# Substitutions at the interface between a nanobody and a monooxygenase

The starting design is a nanobody that lies against an antibiotic biosynthesis monooxygenase from Pseudomonadota, pairing its CDR3 loop with a target strand while CDR1 and CDR2 meet a neighbouring helix. All structures and binding effects described here are computed predictions, not experimental observations.

Target sequence: MYAVIFRAKLRHLDDEYGEMAAKLRALAFESYHCLDFTALTEGDNEIAISYWSSLEDIKRWRDDPLHAEAQKIGAQRWYEHYQVEVVEVARRYQSS

Starting nanobody: QVQLVESGGGLVQAGGSLRLSCAASGRTDGIYFMGWFRQAPGKEREFVAVVYWSNGRTDYAHSVKGRFTISRDNAKNTVYLQMNSLKPEDTAVYYCAVLKELSSNAYRTYWGQGTQVTVSS

Numbering runs sequentially along each chain rather than following an antibody scheme. In CDR3, Asn105, Tyr107 and Thr109 form backbone hydrogen bonds with target Ala39, Phe37 and Leu35, respectively. Nanobody Tyr32, Leu99 and Tyr107 gather around target Phe29, while nanobody Tyr32, Tyr52 and Arg57 engage target Glu30. The framework also participates, its own Phe37 and Trp111 resting against target Leu35.

Each candidate alters the current lead, the best nanobody so far.

## 1. Tyrosine 107 to asparagine, tyrosine 110 to phenylalanine

Changing tyrosine 107 to asparagine and tyrosine 110 to phenylalanine sends computed binding sharply down. Tyr107 lies against target Arg25, Phe29 and Phe37, whereas Tyr110 has no stable contact. The candidate cannot be placed reliably; lost packing at 107 is the likelier cause, although the substitutions are not separated.

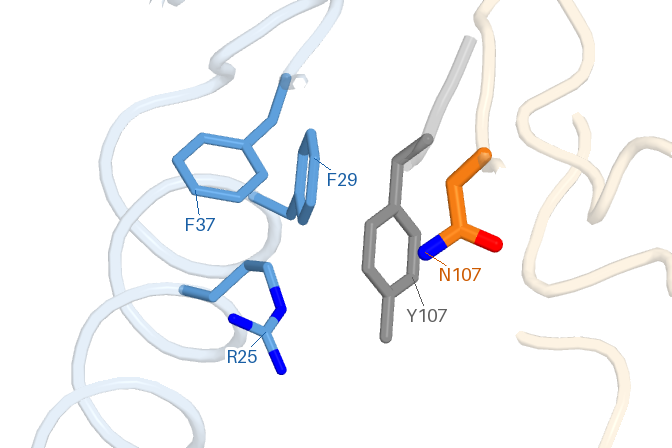
Tyrosine 107 to asparagine, overlaid on the lead's pose, with the old side chain gray, the new one orange and target Arg25, Phe29 and Phe37 blue. These views use one predicted model apiece and draw its polar contacts as dashes; some don't hold up in repeat predictions, and the text doesn't count them.

## 2. Leucine 102 to glutamate, arginine 108 to serine

Substituting leucine 102 to glutamate and arginine 108 to serine is predicted to be very harmful. In the lead, Arg108 hydrogen-bonds to target Gln94 and Leu102 has no persistent partner. No dependable pose emerges, and either the shortened side chain or the more negative loop could be responsible.

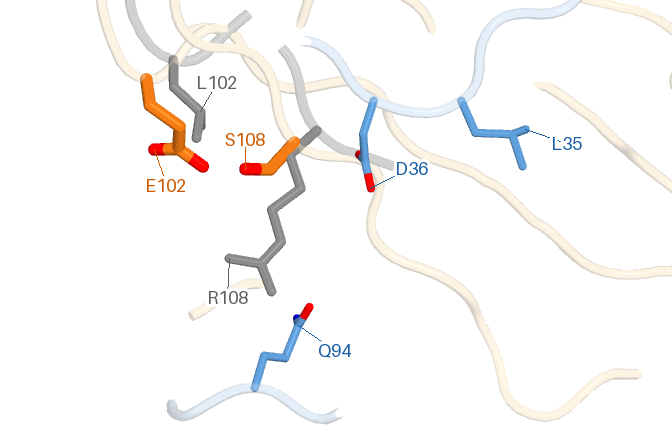
Leucine 102 to glutamate and arginine 108 to serine, with target Leu35, Asp36 and Gln94.

## 3. Tyrosine 107 to aspartate

The candidate carrying tyrosine 107 to aspartate comes out far behind in the prediction. Its binding geometry is uncertain, but a short, charged side chain is probably a poor replacement for a ring lying against target Phe29 and Phe37.

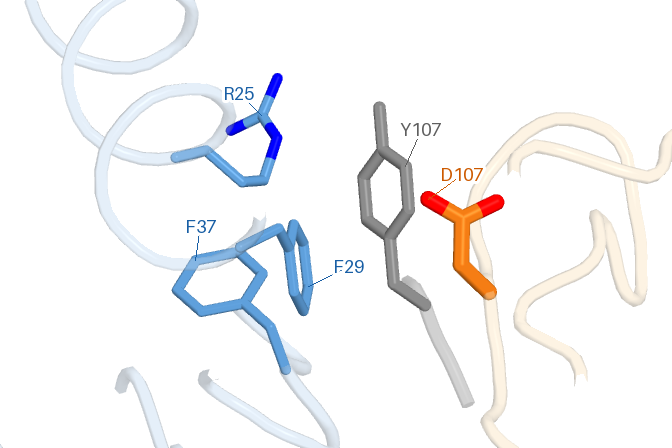
Tyrosine 107 to aspartate, overlaid on the lead's pose, with target Arg25, Phe29 and Phe37.

## 4. Tyrosine 52 to arginine

With tyrosine 52 to arginine, computed binding goes down steeply. Tyr52 touches target Glu30 and hydrogen-bonds to its backbone, while the candidate finds no convincing placement. Arginine might seem suited to a glutamate, but nanobody Arg57 already supplies that salt bridge, and another positive charge may crowd it.

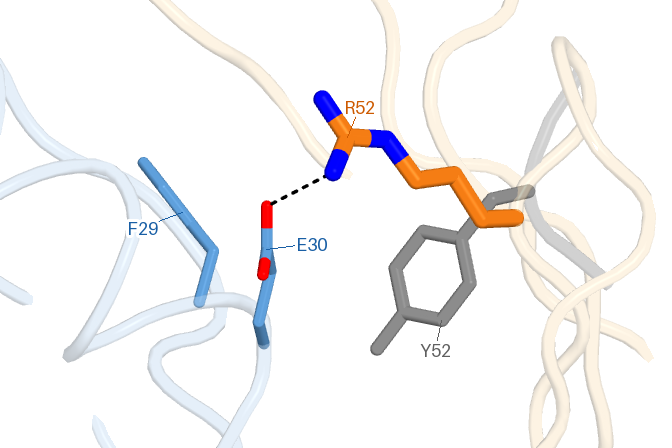
Tyrosine 52 to arginine, beside target Phe29 and Glu30.

## 5. Leucine 99 to aspartate, tyrosine 107 to glutamate

Together, leucine 99 to aspartate and tyrosine 107 to glutamate are predicted to be strongly harmful. Both original residues cover target Phe29, and no reliable pose survives their replacement. Burying carboxylates against an aromatic surface is presumably costly, though each substitution's share is unknown.

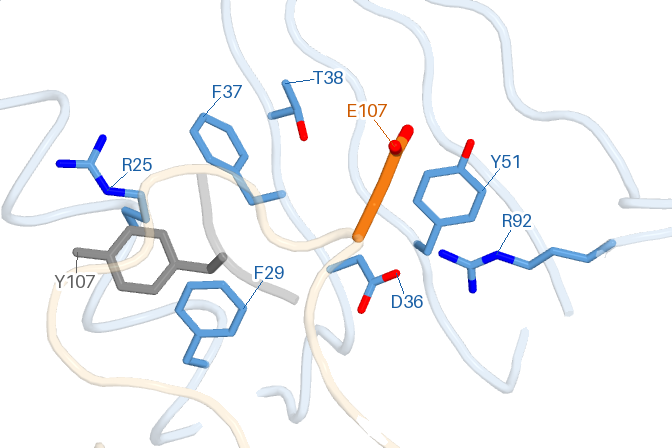
Tyrosine 107 to glutamate, overlaid on the lead's pose, among target residues including Arg25, Phe29 and Phe37.

## 6. Asparagine 105 to threonine

Changing asparagine 105 to threonine leaves computed binding about level. Threonine preserves the backbone pairing and packing with target Ala39 and adds a hydrogen bond to that residue's backbone. The addition brings no evident benefit, and the starting design remains the current lead.

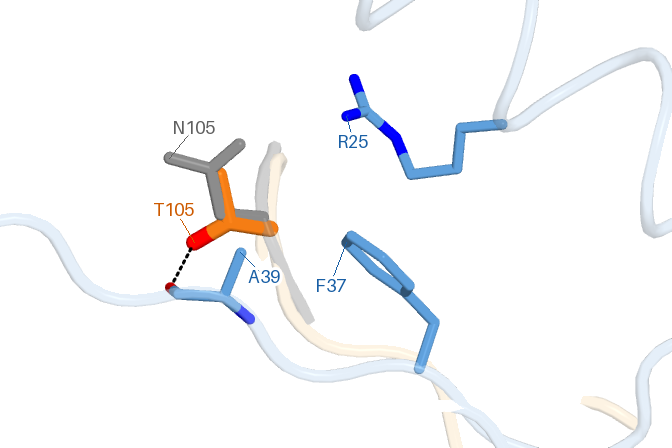
Asparagine 105 to threonine, with target Arg25, Phe37 and Ala39.

## 7. Leucine 99 to phenylalanine

Leucine 99 to phenylalanine puts the candidate far behind in the prediction. Leucine fits against target Phe29, but with phenylalanine the complex is poorly defined. Since both are hydrophobic, size and shape appear to matter here.

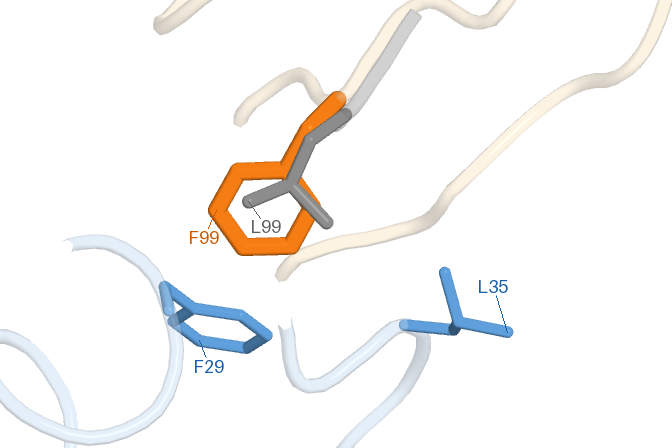
Leucine 99 to phenylalanine, overlaid on the lead's pose, with target Phe29 and Leu35.

## 8. Alanine 106 to histidine, arginine 108 to lysine

With alanine 106 to histidine and arginine 108 to lysine, computed binding goes up. Alanine only grazes target Phe37 and Thr38, whereas histidine settles against Thr38. Lysine retains the hydrogen bond to target Gln94, although it lies near the like charge of target Arg92. The added packing may help, but neither substitution is isolated. Both pass into the current lead.

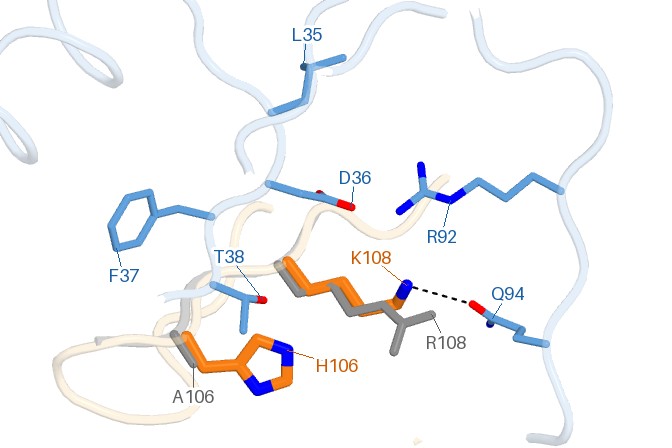
Alanine 106 to histidine and arginine 108 to lysine, with target residues including Phe37, Thr38, Arg92 and Gln94.

## 9. Serine 104 to tryptophan

Serine 104 to tryptophan is predicted to be harmful. The serine backbone hydrogen-bonds to target Arg25, whereas tryptophan makes no lasting contact. Nanobody Asn105 and Tyr107 pick up hydrogen bonds to that arginine, suggesting a local rearrangement that fails to compensate.

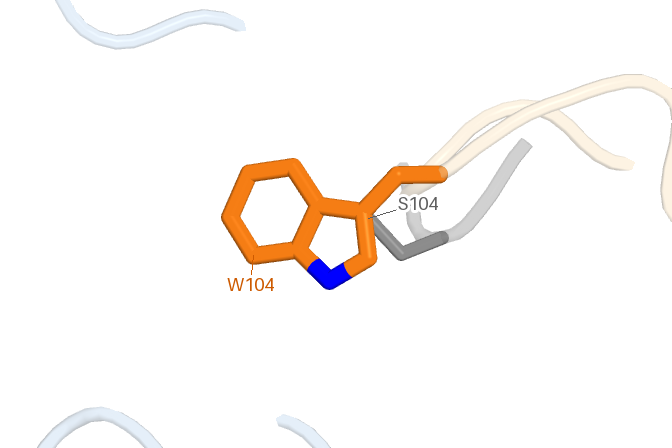
Serine 104 to tryptophan, with no target residue near enough to be drawn.

## 10. Tyrosine 52 to leucine

The candidate with tyrosine 52 to leucine comes out ahead in the prediction. Leucine gives up the hydrogen bond to the backbone of target Glu30 but still rests against that residue, and nanobody Phe33 now reaches target Phe29. A smaller nonpolar side chain may fit the helix more comfortably. This becomes the current lead.

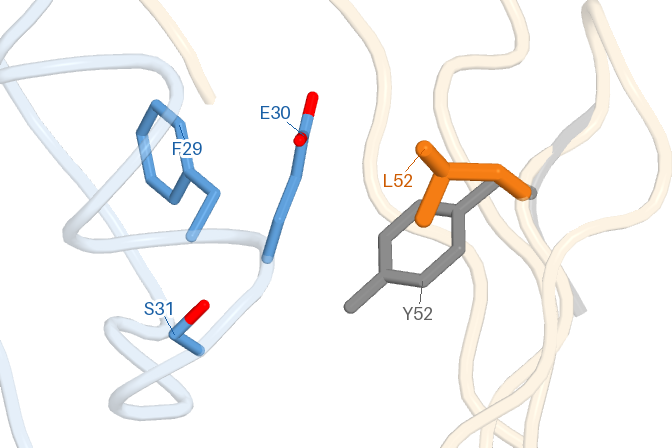
Tyrosine 52 to leucine, beside target Phe29, Glu30 and Ser31.

## 11. Phenylalanine 33 to serine

Substituting phenylalanine 33 to serine is predicted to be helpful. The newly acquired contact with target Phe29 disappears, and serine has no stable partner on the target, so these contacts do not explain the gain. Relief of crowding is one possibility. Ser33 is carried forward.

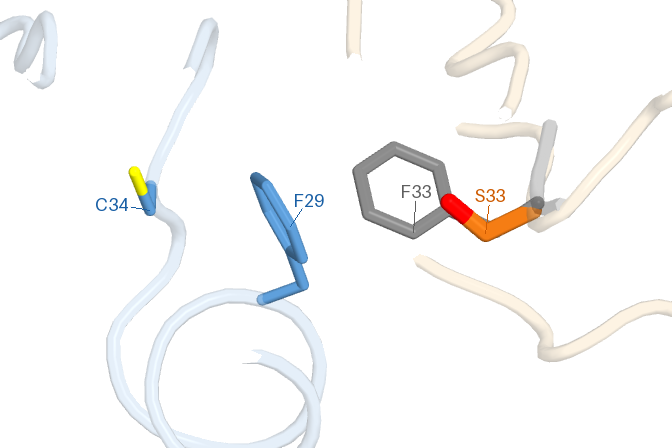
Phenylalanine 33 to serine, near target Phe29 and Cys34.

## 12. Tyrosine 107 to tryptophan

Tyrosine 107 to tryptophan is predicted to be harmless, without displacing the current lead. Tryptophan keeps the packing against target Phe29 and Phe37 and the backbone bond to the latter. The site appears to accept a larger aromatic ring.

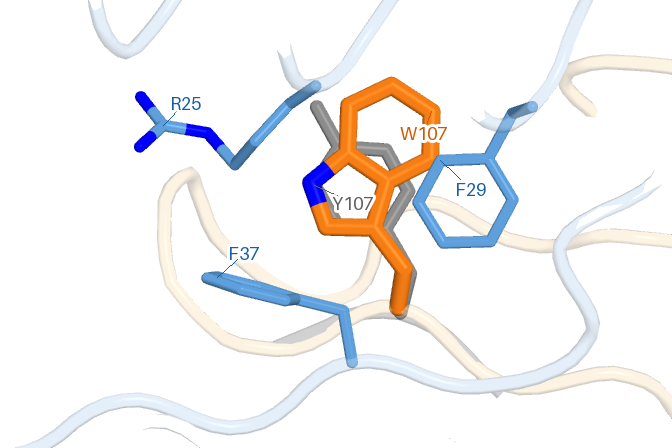
Tyrosine 107 to tryptophan, with target Arg25, Phe29 and Phe37.

## 13. Leucine 99 to proline, tyrosine 107 to phenylalanine

Combining leucine 99 to proline with tyrosine 107 to phenylalanine drives computed binding far down. Both positions keep their contacts, and Phe107 also touches target Arg25, so the contacts offer no explanation. Proline restricts the backbone and lacks an amide hydrogen, which could disturb the base of CDR3, but this pair alone cannot establish that.

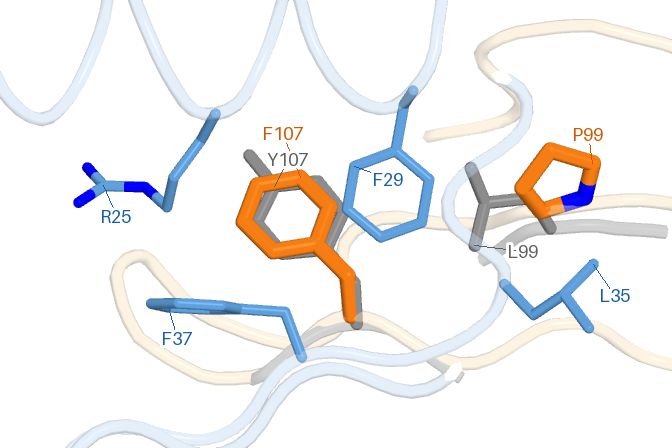
Leucine 99 to proline and tyrosine 107 to phenylalanine, with target Arg25, Phe29, Leu35 and Phe37.

## 14. Leucine 52 to tyrosine

Returning leucine 52 to tyrosine leaves the candidate behind in the prediction. The hydrogen bond to the backbone of target Glu30 reappears, but nanobody Asp59 loses its bond to target His33. The preference for leucine thus persists alongside Ser33, and a bond regained locally may be offset elsewhere.

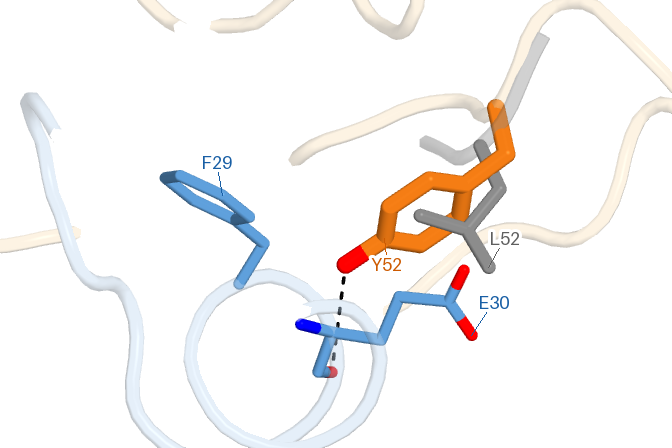
Leucine 52 to tyrosine, beside target Phe29 and Glu30.

## 15. Threonine 109 to lysine

Threonine 109 to lysine is predicted to be severely harmful. Threonine nestles against target Leu35 and hydrogen-bonds with both it and target Asp36. Lysine retains only the backbone pairing with Leu35 and reaches toward target Phe29. The pose shifts, separating nanobody Tyr32 from target Glu30 and nanobody Phe37 from target Leu35. Compact threonine probably helps keep the surfaces aligned.

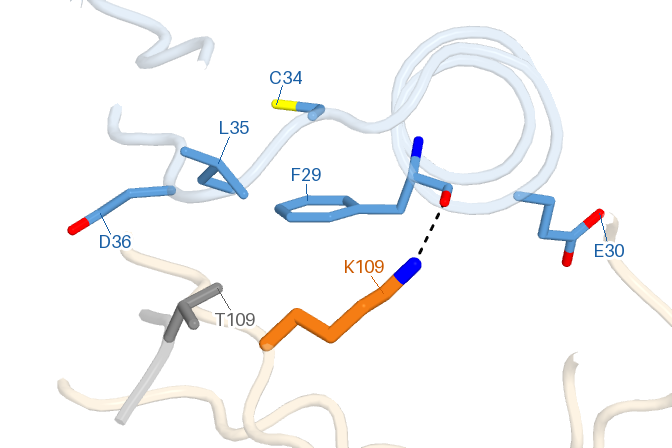
Threonine 109 to lysine, with target Phe29, Glu30, Cys34, Leu35 and Asp36.

## 16. Tyrosine 107 to phenylalanine

On its own, tyrosine 107 to phenylalanine leaves computed binding essentially unchanged, and the current lead stands. Contacts with target Phe29 and Phe37 persist, so the hydroxyl seems dispensable. This points to proline as the source of the loss in candidate 13.

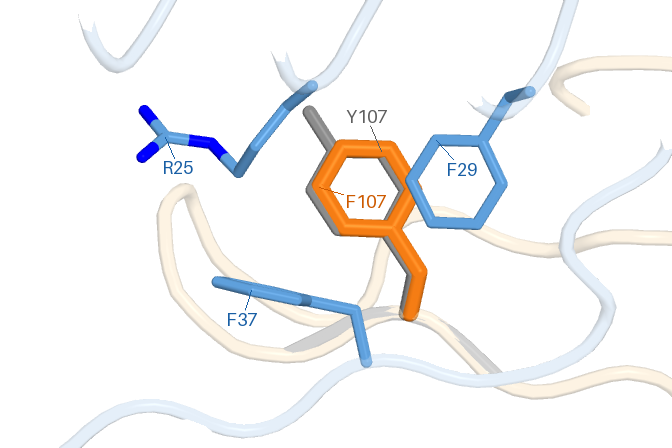
Tyrosine 107 to phenylalanine, with target Arg25, Phe29 and Phe37.

## 17. Tyrosine 32 to glycine

After the substitution of tyrosine 32 to glycine, computed binding goes down. Tyrosine both leans on target Glu30 and hydrogen-bonds to it, while glycine does neither. Those losses are a plausible cause, perhaps compounded by a more flexible CDR1.

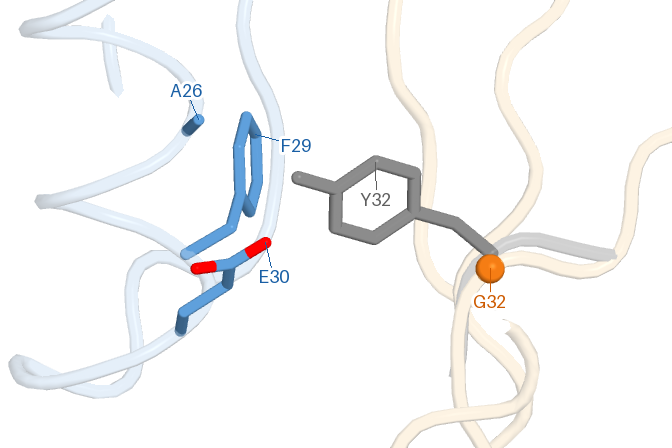
Tyrosine 32 to glycine, near target Ala26, Phe29 and Glu30.

## 18. Leucine 52 to valine, tyrosine 107 to phenylalanine

Pairing leucine 52 to valine with tyrosine 107 to phenylalanine comes out roughly even in the prediction. Valine still touches target Glu30, phenylalanine preserves the contacts at 107, and nanobody Tyr32 gains contact with target Phe29. Either aliphatic residue seems adequate at 52, and neither substitution is retained.

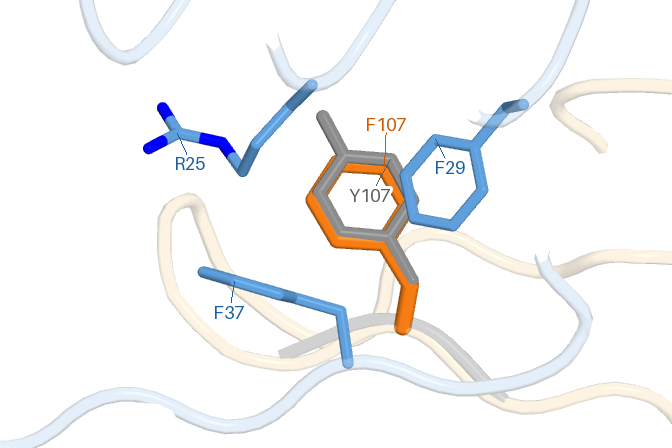
Tyrosine 107 to phenylalanine in this candidate, beside target Arg25, Phe29 and Phe37.

## The resulting design and the target's preferences

The best design overall is candidate 11: QVQLVESGGGLVQAGGSLRLSCAASGRTDGIYSMGWFRQAPGKEREFVAVVLWSNGRTDYAHSVKGRFTISRDNAKNTVYLQMNSLKPEDTAVYYCAVLKELSSNHYKTYWGQGTQVTVSS

It carries phenylalanine 33 to serine, tyrosine 52 to leucine, alanine 106 to histidine and arginine 108 to lysine. It comes out far ahead of the starting design in the prediction, with a confidently modelled interface.

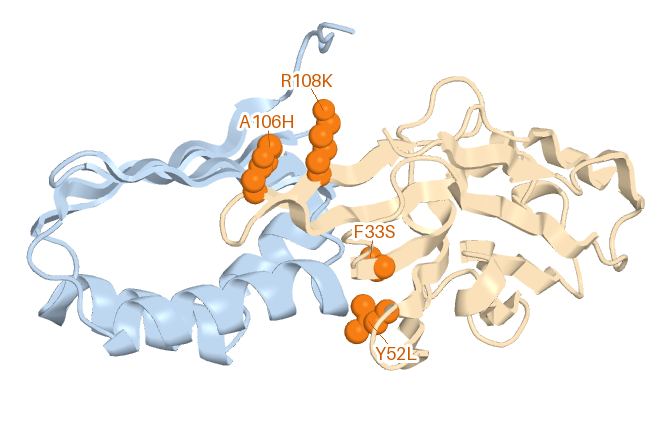
The whole final complex, with the target pale blue, the nanobody pale orange and the substituted side chains as orange spheres.

The predictions favor a binder that pairs its backbone with the target strand through positions 105, 107 and 109 while covering target Phe29 and Leu35. That calls for an aromatic ring at 107, leucine at 99 and threonine at 109, with the framework packing alongside. Around target Glu30, they favor Tyr32 and a modest aliphatic residue at 52, next to the Arg57 salt bridge, which is never varied. Serine is preferred to the bulky rings tried at 33 and 104, and His106 and Lys108 are favored as a pair.

The substitutions to avoid, on the same predictions, are nonaromatic polar or acidic residues at 107, phenylalanine and probably proline or aspartate at 99, glycine at 32, and long, positively charged side chains at 52 or 109.